# Substitutions in a minibinder against very short patch repair endonuclease

The target was very short patch repair endonuclease from Pseudomonadota.

Target sequence: MDDLPVDGKRSALMGRIRSKDTNPEMIVRKALHGLGYRFRLQAKELPGRPDIVFRPRKKVIFVHGCFWHRHADCSRSTTPKTRTDFWEAKFLANQARDRRAQKEIEAMGWKYLVVWECETKSLEVLLRKLTGFIDED

Starting binder: MIEDMTEEEYAQRMALYEEVIRELIGDEELADILLKFLYFDDGAEFAAFLIAHIKEEKGPEIARKAAEIAAKARAFQQAFLNEHLDAKDDDQ

Co-folded model of the target and the binder:
């Protein structure tokens, strides 16, 4: 289980990812591709429809928007000022749906990682999180 | 063509979609919420929920136009990502 030369790939990857590249899914895909991982994007058949799937490893990654999925203690996890009760009810339902999907993934013998939107803003944090999860076990 | 599009051209086109959505909606909070949809596909439920909310706040014509523009932006984004960042063939 040899790790890739992280410094060389991370340096090239950082040069290609700009602060204006705002799509969190794109940032995660670029990071994974630049690190040499292989993955699939079609996950409609898996609980929660994960954004990224590593079938040989039985691992999935969910890329969650902080607003919709309610990232705890996050400034991006705001509540709309109008119809607050309406939004809060929908957020609770969405969180319950997330928890169910995660439990179903684990029941299959698979592992999941949640990558939050805000975590994609620090490439160093993102790369550590990704490699720690994918290479673990 | 998407095949030949640079990341810079992609970003410029997404910025244009964002600008059009902000001008259409006008309300900063609603526009910010719709723009979050462009970057995350949490399924049809989120999209339908959000458009229904816009319809109640801004009326059916703005909601319909917002839905159309958002769908085009999302389809464009997914096509670009699949063409340029697709590793599916490698993880079979």
């Amino acid at each position: 289980m040899d790790d890739l030369p992280v410094d060389g790939k991370r340096s090239a990857l950082m040069g290609r990812i700009r602060s204006k590249d705002t799509n969190p899914e794109m940032i995660v895909r670029k990071a994974l591709h630049g690190l040499g991982y292989r993955f699939r994007l079609q996950a409609k058949e898996l609980p929660g429809r994960p954004d990224i799937v590593f079938r040989p490893r039985k691992k999935v990654i969910f890329v969650h928007g902080c607003f919709w999925h309610r990232h705890a203690d996050c400034s991006r996890s705001t509540t709309p000022k109008t119809r607050t009760d309406f939004w809060e009810a929908k957020f609770l339902a969405n969180q319950a749906r997330d928890r169910r999907a995660q439990k179903e993934i684990e029941a299959m013998g698979w592992k999941y990682l949640v990558v939050w939107e805000c975590e994609t803003k620090s490439l160093e944090v993102l790369l550590r999180k990704l490699t720690g999860f994918i290479d673990e076990d | 063509m998407i095949e030949d599009m640079t990341e810079e051209e992609y970003a410029q086109r997404m910025a244009l979609y964002e600008e059009v959505i902000r001008e259409l909606i006008g309300d900063e909070e609603l526009a910010d919420i719709l723009l979050k949809f462009l970057y995350f596909d949490d399924g049809a439920e989120f999209a339908a929920f959000l458009i229904a909310h816009i319809k109640e706040e801004k009326g059916p014509e703005i909601a319909r136009k917002a839905a159309e523009i958002a769908a085009k932006a999302r389809a464009f984004q997914q096509a670009f990502l699949n063409e340029h960042l697709d590793a599916k063939d490698d993880d079979q």

All structures and binding effects described here, however plausible, were computed rather than measured.

## Lys88Glu

Lys88Glu was predicted to leave the complex about as stable as with the starting binder, the initial template. In a binder loop, Lys88 had made a backbone-to-backbone hydrogen bond with target Phe39, which glutamate only grazed. Binder His53 also lost its hydrogen bond to target Trp87. Neither loss had an evident cost, and the template stayed.

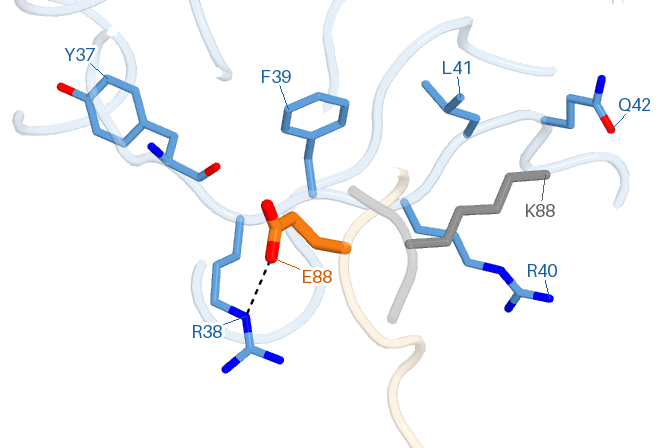
Lys88Glu, with the old side chain in gray, the new one in orange, and target residues including Arg38, Phe39 and Arg40 in blue. In every panel, a dashed line is a polar contact in that particular model; some don't hold up in repeat predictions, and the text doesn't count them.

## Phe40Arg

Phe40Arg was predicted to destabilize the complex. This loop phenylalanine had nestled against target Pro24, His64, Gly65 and Glu117, whereas the arginine mutant could not be placed reliably. The site probably suited an aromatic ring better than a flexible, charged chain.

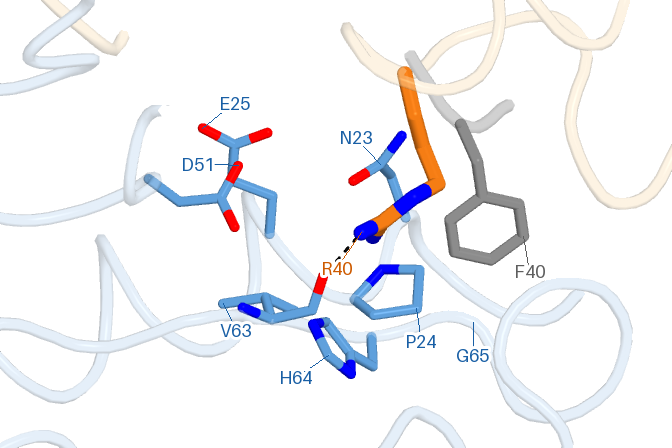
Phe40Arg near target Pro24, His64 and Gly65.

## Lys36Leu, Gln77Asn and Gln78Ser

Together, Lys36Leu, Gln77Asn and Gln78Ser made little difference to predicted stability. In helix 2, leucine lay against target Phe67 as lysine had, suggesting that hydrocarbon was enough for this contact. In helix 4, Asn77 preserved the hydrogen bond to target Asn23, while position 78 had no lasting partner in either form.

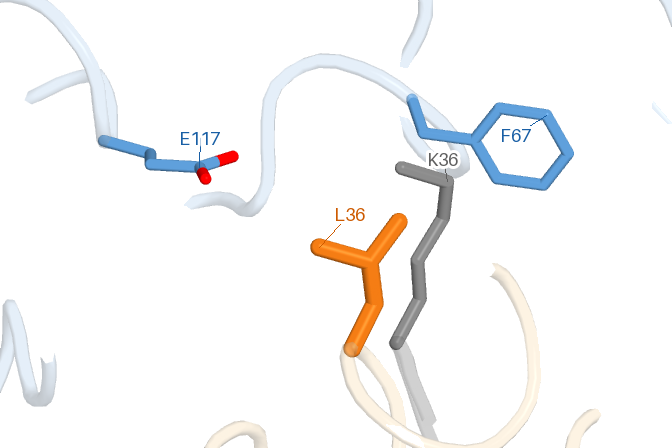
Lys36Leu with target Phe67 and Glu117.

## Asp91Ser

Asp91Ser was predicted to be roughly neutral. Near the binder's C terminus, aspartate had only brushed target Arg40, Arg55 and Pro56, and serine brushed just the first. There was apparently little to lose here.

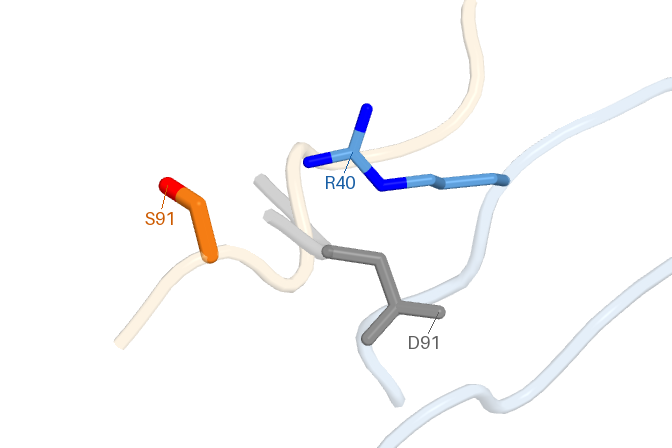
Asp91Ser beside target Arg40, with the old binder superimposed on the new pose.

## Leu81Met and Leu85Tyr

The pair Leu81Met and Leu85Tyr was predicted to stabilize the complex, and this mutant became the template. Both positions lay in helix 4, facing a target helix. Leu81 had packed against target Met26, and the longer methionine reached target Glu25 and Arg29 as well. Tyr85 retained leucine's contacts with target Met26, Arg29 and Lys30.

A flexible thioether and a broad ring may both suit this surface of long side chains, though their contributions could not be separated.

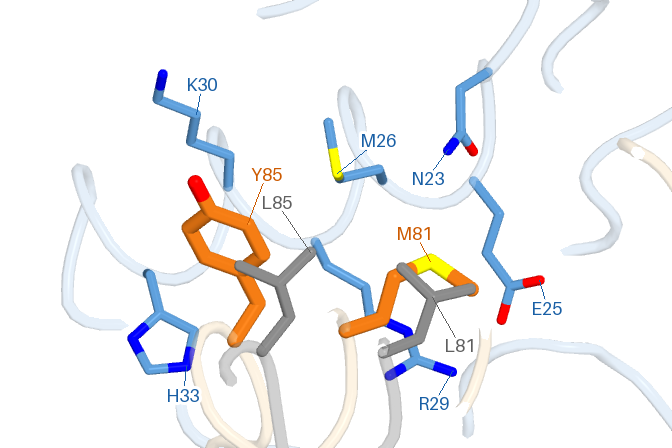
Leu81Met and Leu85Tyr facing target Glu25, Met26, Arg29 and Lys30.

## Asp32Tyr

Predicted stability fell with Asp32Tyr. The helix 2 aspartate had no consistent target contact, and tyrosine merely skimmed target Arg76 and Thr78. Contacts appeared elsewhere, including a salt bridge from binder Lys36 to target Glu117, so the interface changes did not explain the decline.

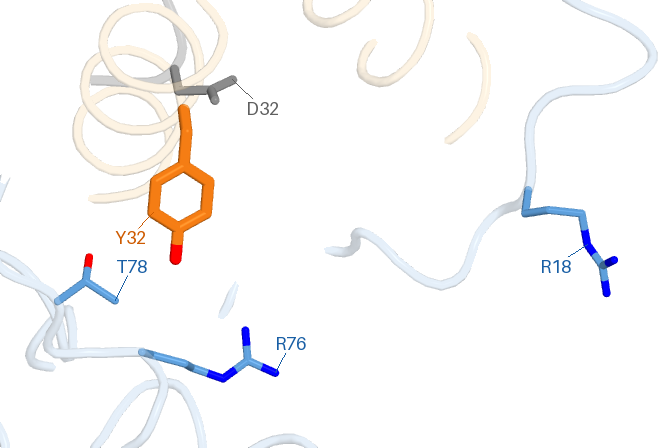
Asp32Tyr with target Arg18, Arg76 and Thr78.

## Ala11Glu, Glu29Pro and Tyr85Gln

Combining Ala11Glu, Glu29Pro and Tyr85Gln was predicted to destabilize the complex. In helix 1, Glu11 gave up alanine's packing against target Lys20. In helix 2, Glu29 had rested on target Pro80 and Lys81 and hydrogen-bonded to target Lys81 and Thr82, but proline had no steady hold on that loop. Gln85 left the target helix for target Leu41.

The whole binder shifted, perhaps because several separate anchors were disturbed at once.

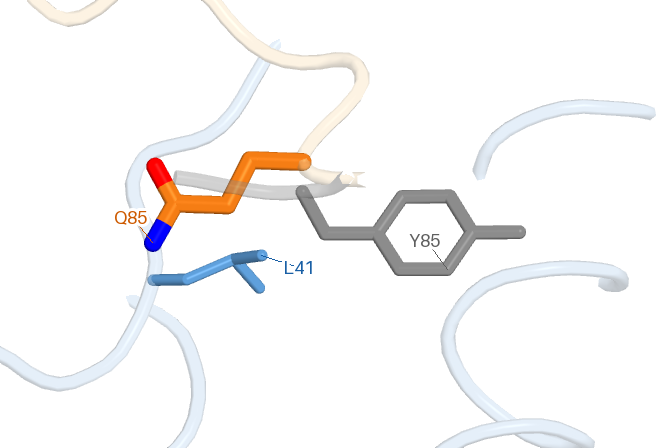
Tyr85Gln near target Leu41, with the old binder overlaid on the new pose.

## Gln12Asn, Lys36Glu and Phe40Tyr

The mutant carrying Gln12Asn, Lys36Glu and Phe40Tyr gave a less stable predicted complex. Asn12 gained a contact with target Met14, and Tyr40 kept most of phenylalanine's partners, exchanging target Glu117 for Trp68. Glu36 still touched target Phe67 but brought a negative charge close to target Glu117. Repulsion was a plausible cause, since uncharged leucine had been tolerated there, although the other substitutions could have contributed.

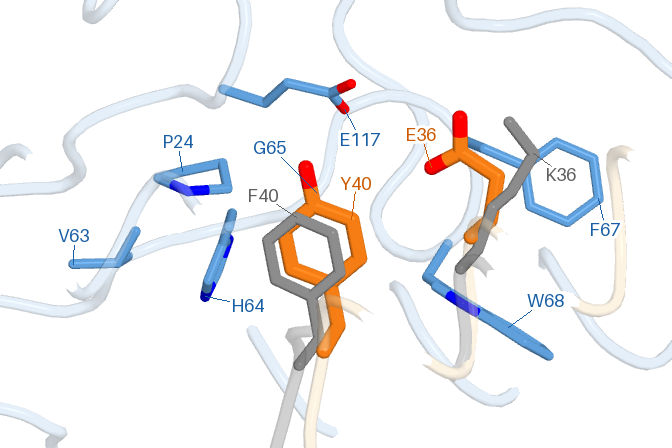
Phe40Tyr and Lys36Glu among target Pro24, His64, Phe67, Trp68 and Glu117.

## Asp86Ala and Ala87Val

Asp86Ala with Ala87Val was predicted neither to stabilize nor to destabilize the complex appreciably. In the binder's tail, Ala86 settled against target Leu41, which aspartate had only grazed, while position 87 moved from target Phe39 to Arg38. The extra hydrophobic surface seemed to rearrange contacts without net benefit.

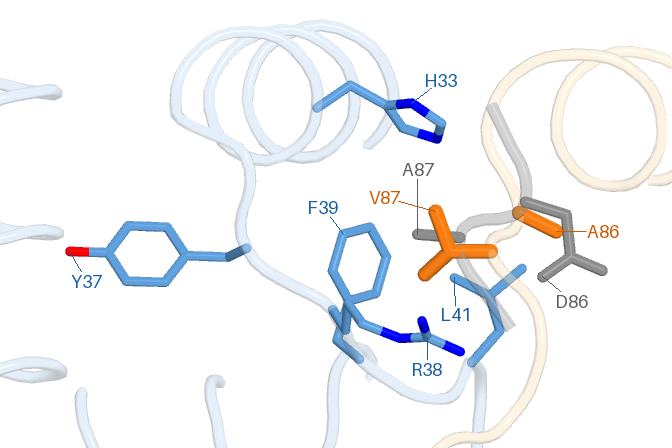
Asp86Ala and Ala87Val alongside target His33, Arg38, Phe39 and Leu41.

## Tyr10Glu and Glu29Met

Tyr10Glu and Glu29Met were jointly predicted to destabilize the complex. Replacing the helix 1 tyrosine removed most of its contact with target Met26, a natural partner for an aromatic ring. Met29 still packed against target Pro80 but lacked glutamate's hydrogen bonds to target Lys81 and Thr82. Either loss could have accounted for the result.

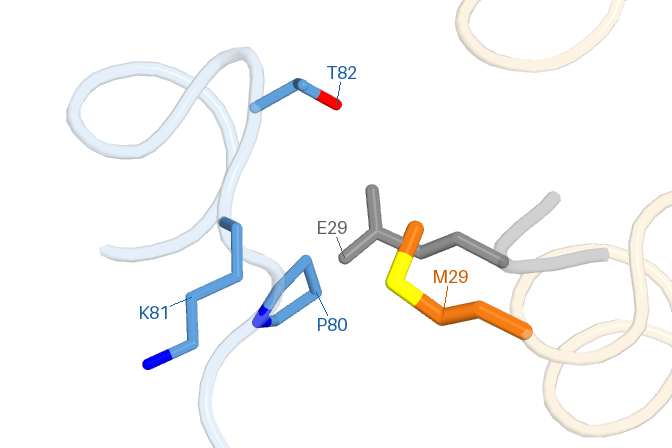
Glu29Met beside target Pro80, Lys81 and Thr82.

## Ile33Trp and Gln78Trp

Introducing Ile33Trp and Gln78Trp lowered predicted stability. In helix 2, Trp33 met the same target residues as isoleucine (Phe67, Pro80 and Trp87), while Trp78 found target Gln42. However, binder Glu29 lost its packing against target Pro80 and Lys81 and its hydrogen bond to the latter's backbone. The bulky indole, one helical turn away, may have crowded it off that loop.

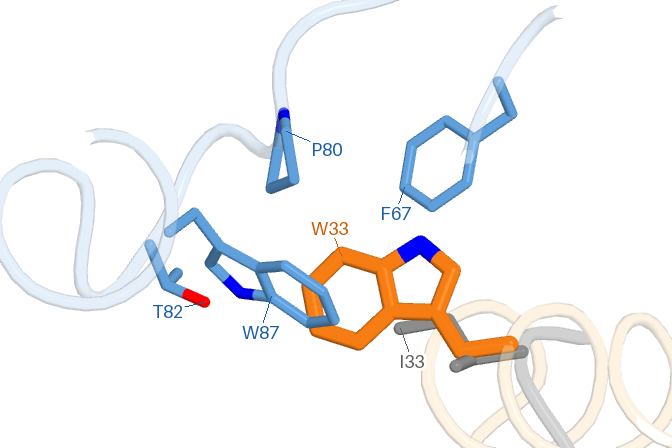
Ile33Trp among target Phe67, Pro80, Thr82 and Trp87.

## Ala11Arg

With Ala11Arg, predicted stability hardly moved. Alanine's packing against target Lys20 gave way to glancing contacts with target Arg18 and Asp21. Tolerance of so large a change suggested that position 11 contributed little.

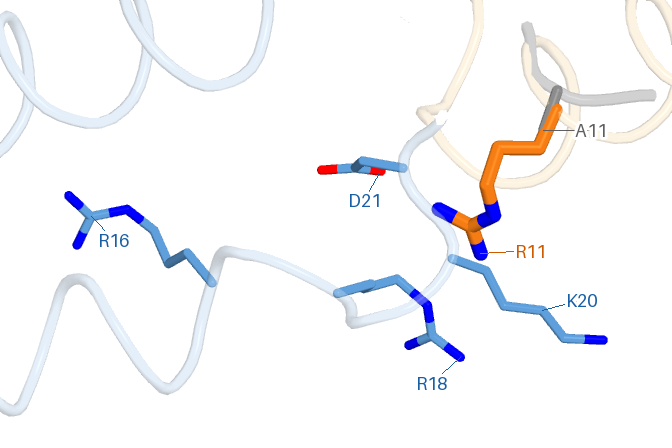
Ala11Arg near target Arg18, Lys20 and Asp21.

## Asp86Gly

Asp86Gly was predicted to stabilize the complex and joined Met81 and Tyr85 in the template. Aspartate had made only slight contact with target His33 and Leu41, whereas the glycine backbone hydrogen-bonded to that histidine. Its neighbors settled in too, binder Ala87 against target Leu41 and binder Lys88 against target His33.

Glycine can adopt backbone angles that other residues disfavor, which may have let the tail lie closer. That would fit the lack of benefit from alanine here, although alanine was only tested alongside Ala87Val.

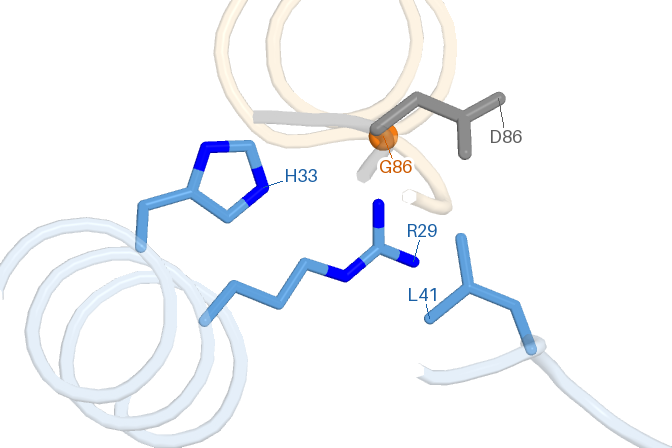
Asp86Gly with target Arg29, His33 and Leu41.

## Ala11Asn, Asp41Asn and Leu50Ala

Predicted stability rose with Ala11Asn, Asp41Asn and Leu50Ala, and all three were carried forward. Loop residue Asp41 had lacked a steady partner, but asparagine hydrogen-bonded to target Glu25, Gln42 and Asp51. An amide can donate hydrogen bonds to carboxylates that would repel aspartate, making this the likeliest contributor, though it was not tested alone.

Asn11 stayed peripheral. In helix 3, Ala50 surrendered most of leucine's contact with target Trp87, while binder Phe37 gained contact with that ring.

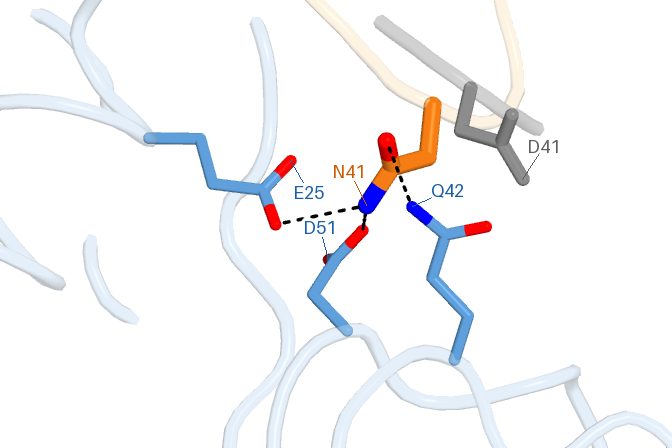
Asp41Asn facing target Glu25, Gln42 and Asp51.

## Ala15Ile, Asn41Ser and Met81Trp

Against the new template, Ala15Ile, Asn41Ser and Met81Trp were predicted to destabilize the complex. Ile15 kept target Ile17 but lost target Met14. The shorter Ser41 still bonded to target Asp51 and, through its own backbone, target Glu25, but no longer engaged target Gln42. Trp81 added target Glu25 to methionine's partners, while neighboring binder Asn82 lost its hydrogen bond to target Arg29. A thinner polar network may have outweighed the added packing.

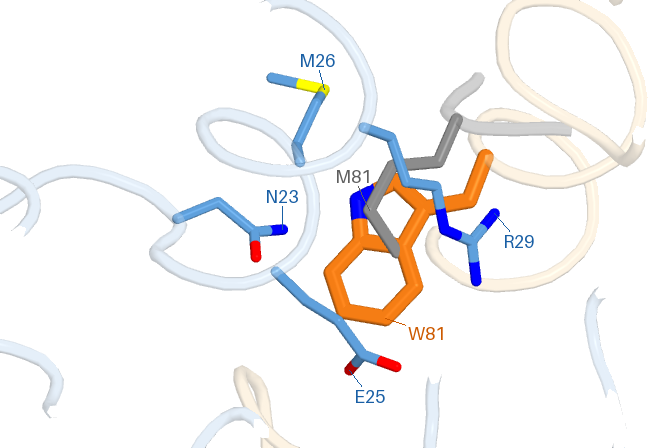
Met81Trp beside target Asn23, Glu25, Met26 and Arg29.

## Ala15Glu and Phe46Gln

A less stable complex was predicted for Ala15Glu with Phe46Gln. In helix 1, position 15 moved from the hydrophobic target Met14 and Ile17 to target Gly15 and Arg18. In helix 3, Phe46 had leaned on target Trp68 and Arg97. Glutamine kept the tryptophan contact and hydrogen-bonded to target Asn94, which apparently did not repay the nonpolar packing lost across both sites.

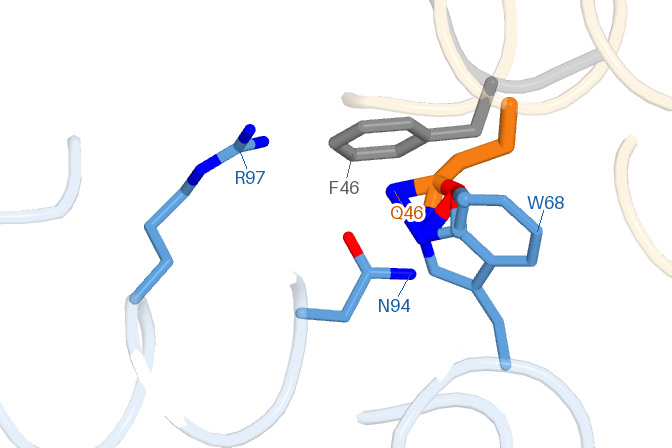
Phe46Gln with target Trp68, Asn94 and Arg97.

## Glu7His and Phe49Tyr

Glu7His and Phe49Tyr left predicted stability essentially unchanged and were not retained. In helix 1, His7 lost glutamate's salt bridge to target Lys30 and its packing against target Met26. In helix 3, Tyr49 preserved the ring's contacts with target Trp68, Phe86, Trp87 and Lys90. Either both changes were mild or they offset each other.

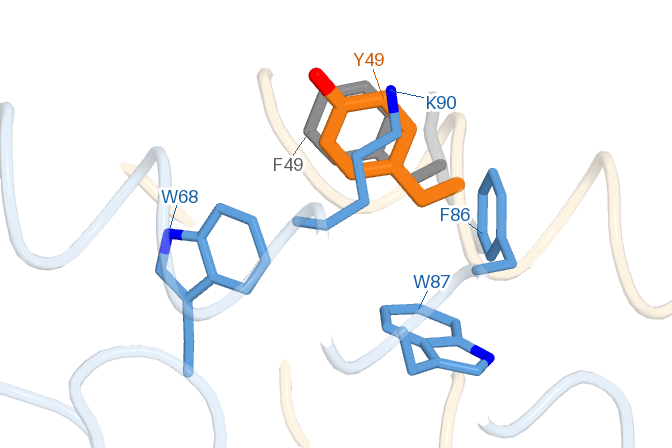
Phe49Tyr among target Trp68, Phe86, Trp87 and Lys90.

## Phe37Ala

Phe37Ala was predicted to stabilize the complex and entered the template. The helix 2 phenylalanine had touched target Phe67, Trp68 and Trp87, of which alanine kept only Trp68. Meanwhile, the backbone of binder Lys36 gained a hydrogen bond to target Trp68, and binder Glu45 gained a salt bridge to target Lys90, although some other contacts disappeared. Removing the ring may have allowed a better fit against an already bulky aromatic surface.

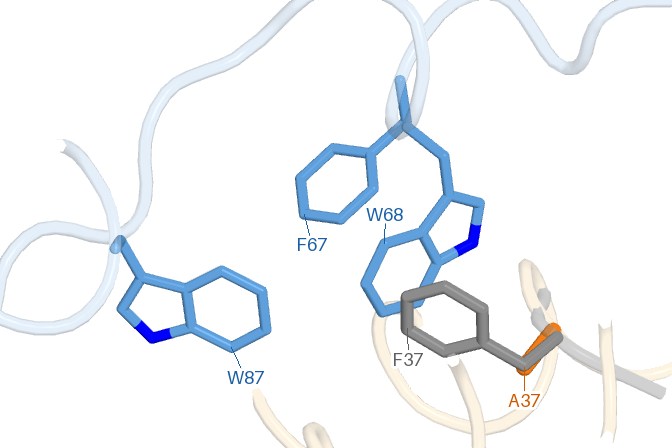
Phe37Ala facing target Phe67, Trp68 and Trp87.

## Glu7Leu, Ile33Trp and Glu45Trp

Glu7Leu, Ile33Trp and Glu45Trp were predicted to destabilize the complex greatly. Leu7 forfeited the salt bridge to target Lys30. Trp45, in helix 3, forfeited those to target Lys90 and Arg97, merely resting against the arginine. Trp33 kept target Pro80 and Trp87 but lost target Phe67. Stripping away charge pairs while adding bulk probably compounded the damage.

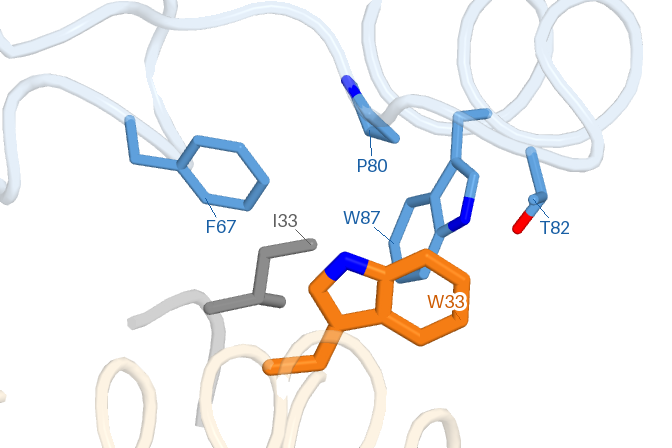
Ile33Trp near target Phe67, Pro80, Thr82 and Trp87.

## The resulting design

The best design was the Phe37Ala mutant, which also carried Ala11Asn, Asp41Asn, Leu50Ala, Leu81Met, Leu85Tyr and Asp86Gly. Its interface was modelled with confidence, and its complex was predicted to be far more stable than the starting one.

Final sequence: MIEDMTEEEYNQRMALYEEVIRELIGDEELADILLKALYFNDGAEFAAFAIAHIKEEKGPEIARKAAEIAAKARAFQQAFMNEHYGAKDDDQ

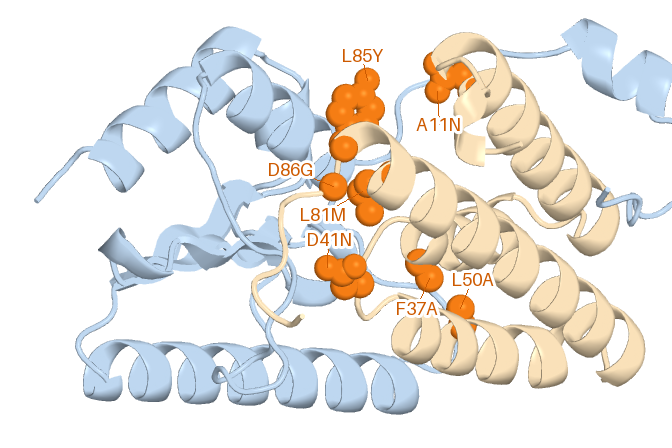
The whole final complex, with the target in pale blue, the binder in pale orange, and side chains that differ from the start as orange spheres.

## What the predictions favored

Around the target's aromatic patch of Phe67, Trp68, Phe86 and Trp87, the predictions favored carefully sized nonpolar groups on the binder: isoleucine at 33, a small alanine at 37, and aromatic rings at 46 and 49. In the adjoining binder loop, they favored phenylalanine at 40 and a neutral hydrogen-bond donor, asparagine, at 41, facing target Glu25 and Asp51.

Along the target helix bearing Met26 and Arg29, the preferred binder offered Tyr10, Met81 and Tyr85, with Gly86 bringing its backbone to target His33. Binder Glu29 held the target loop around Lys81, and binder Glu45 paired with target Lys90 and Arg97.

The predictions argued against arginine at binder position 40 and tyrosine at 32. Less directly, because the evidence came from combined substitutions, they also disfavored tryptophan at 33, a negative charge at 36 near target Glu117, and removal of the glutamates at 29 and 45.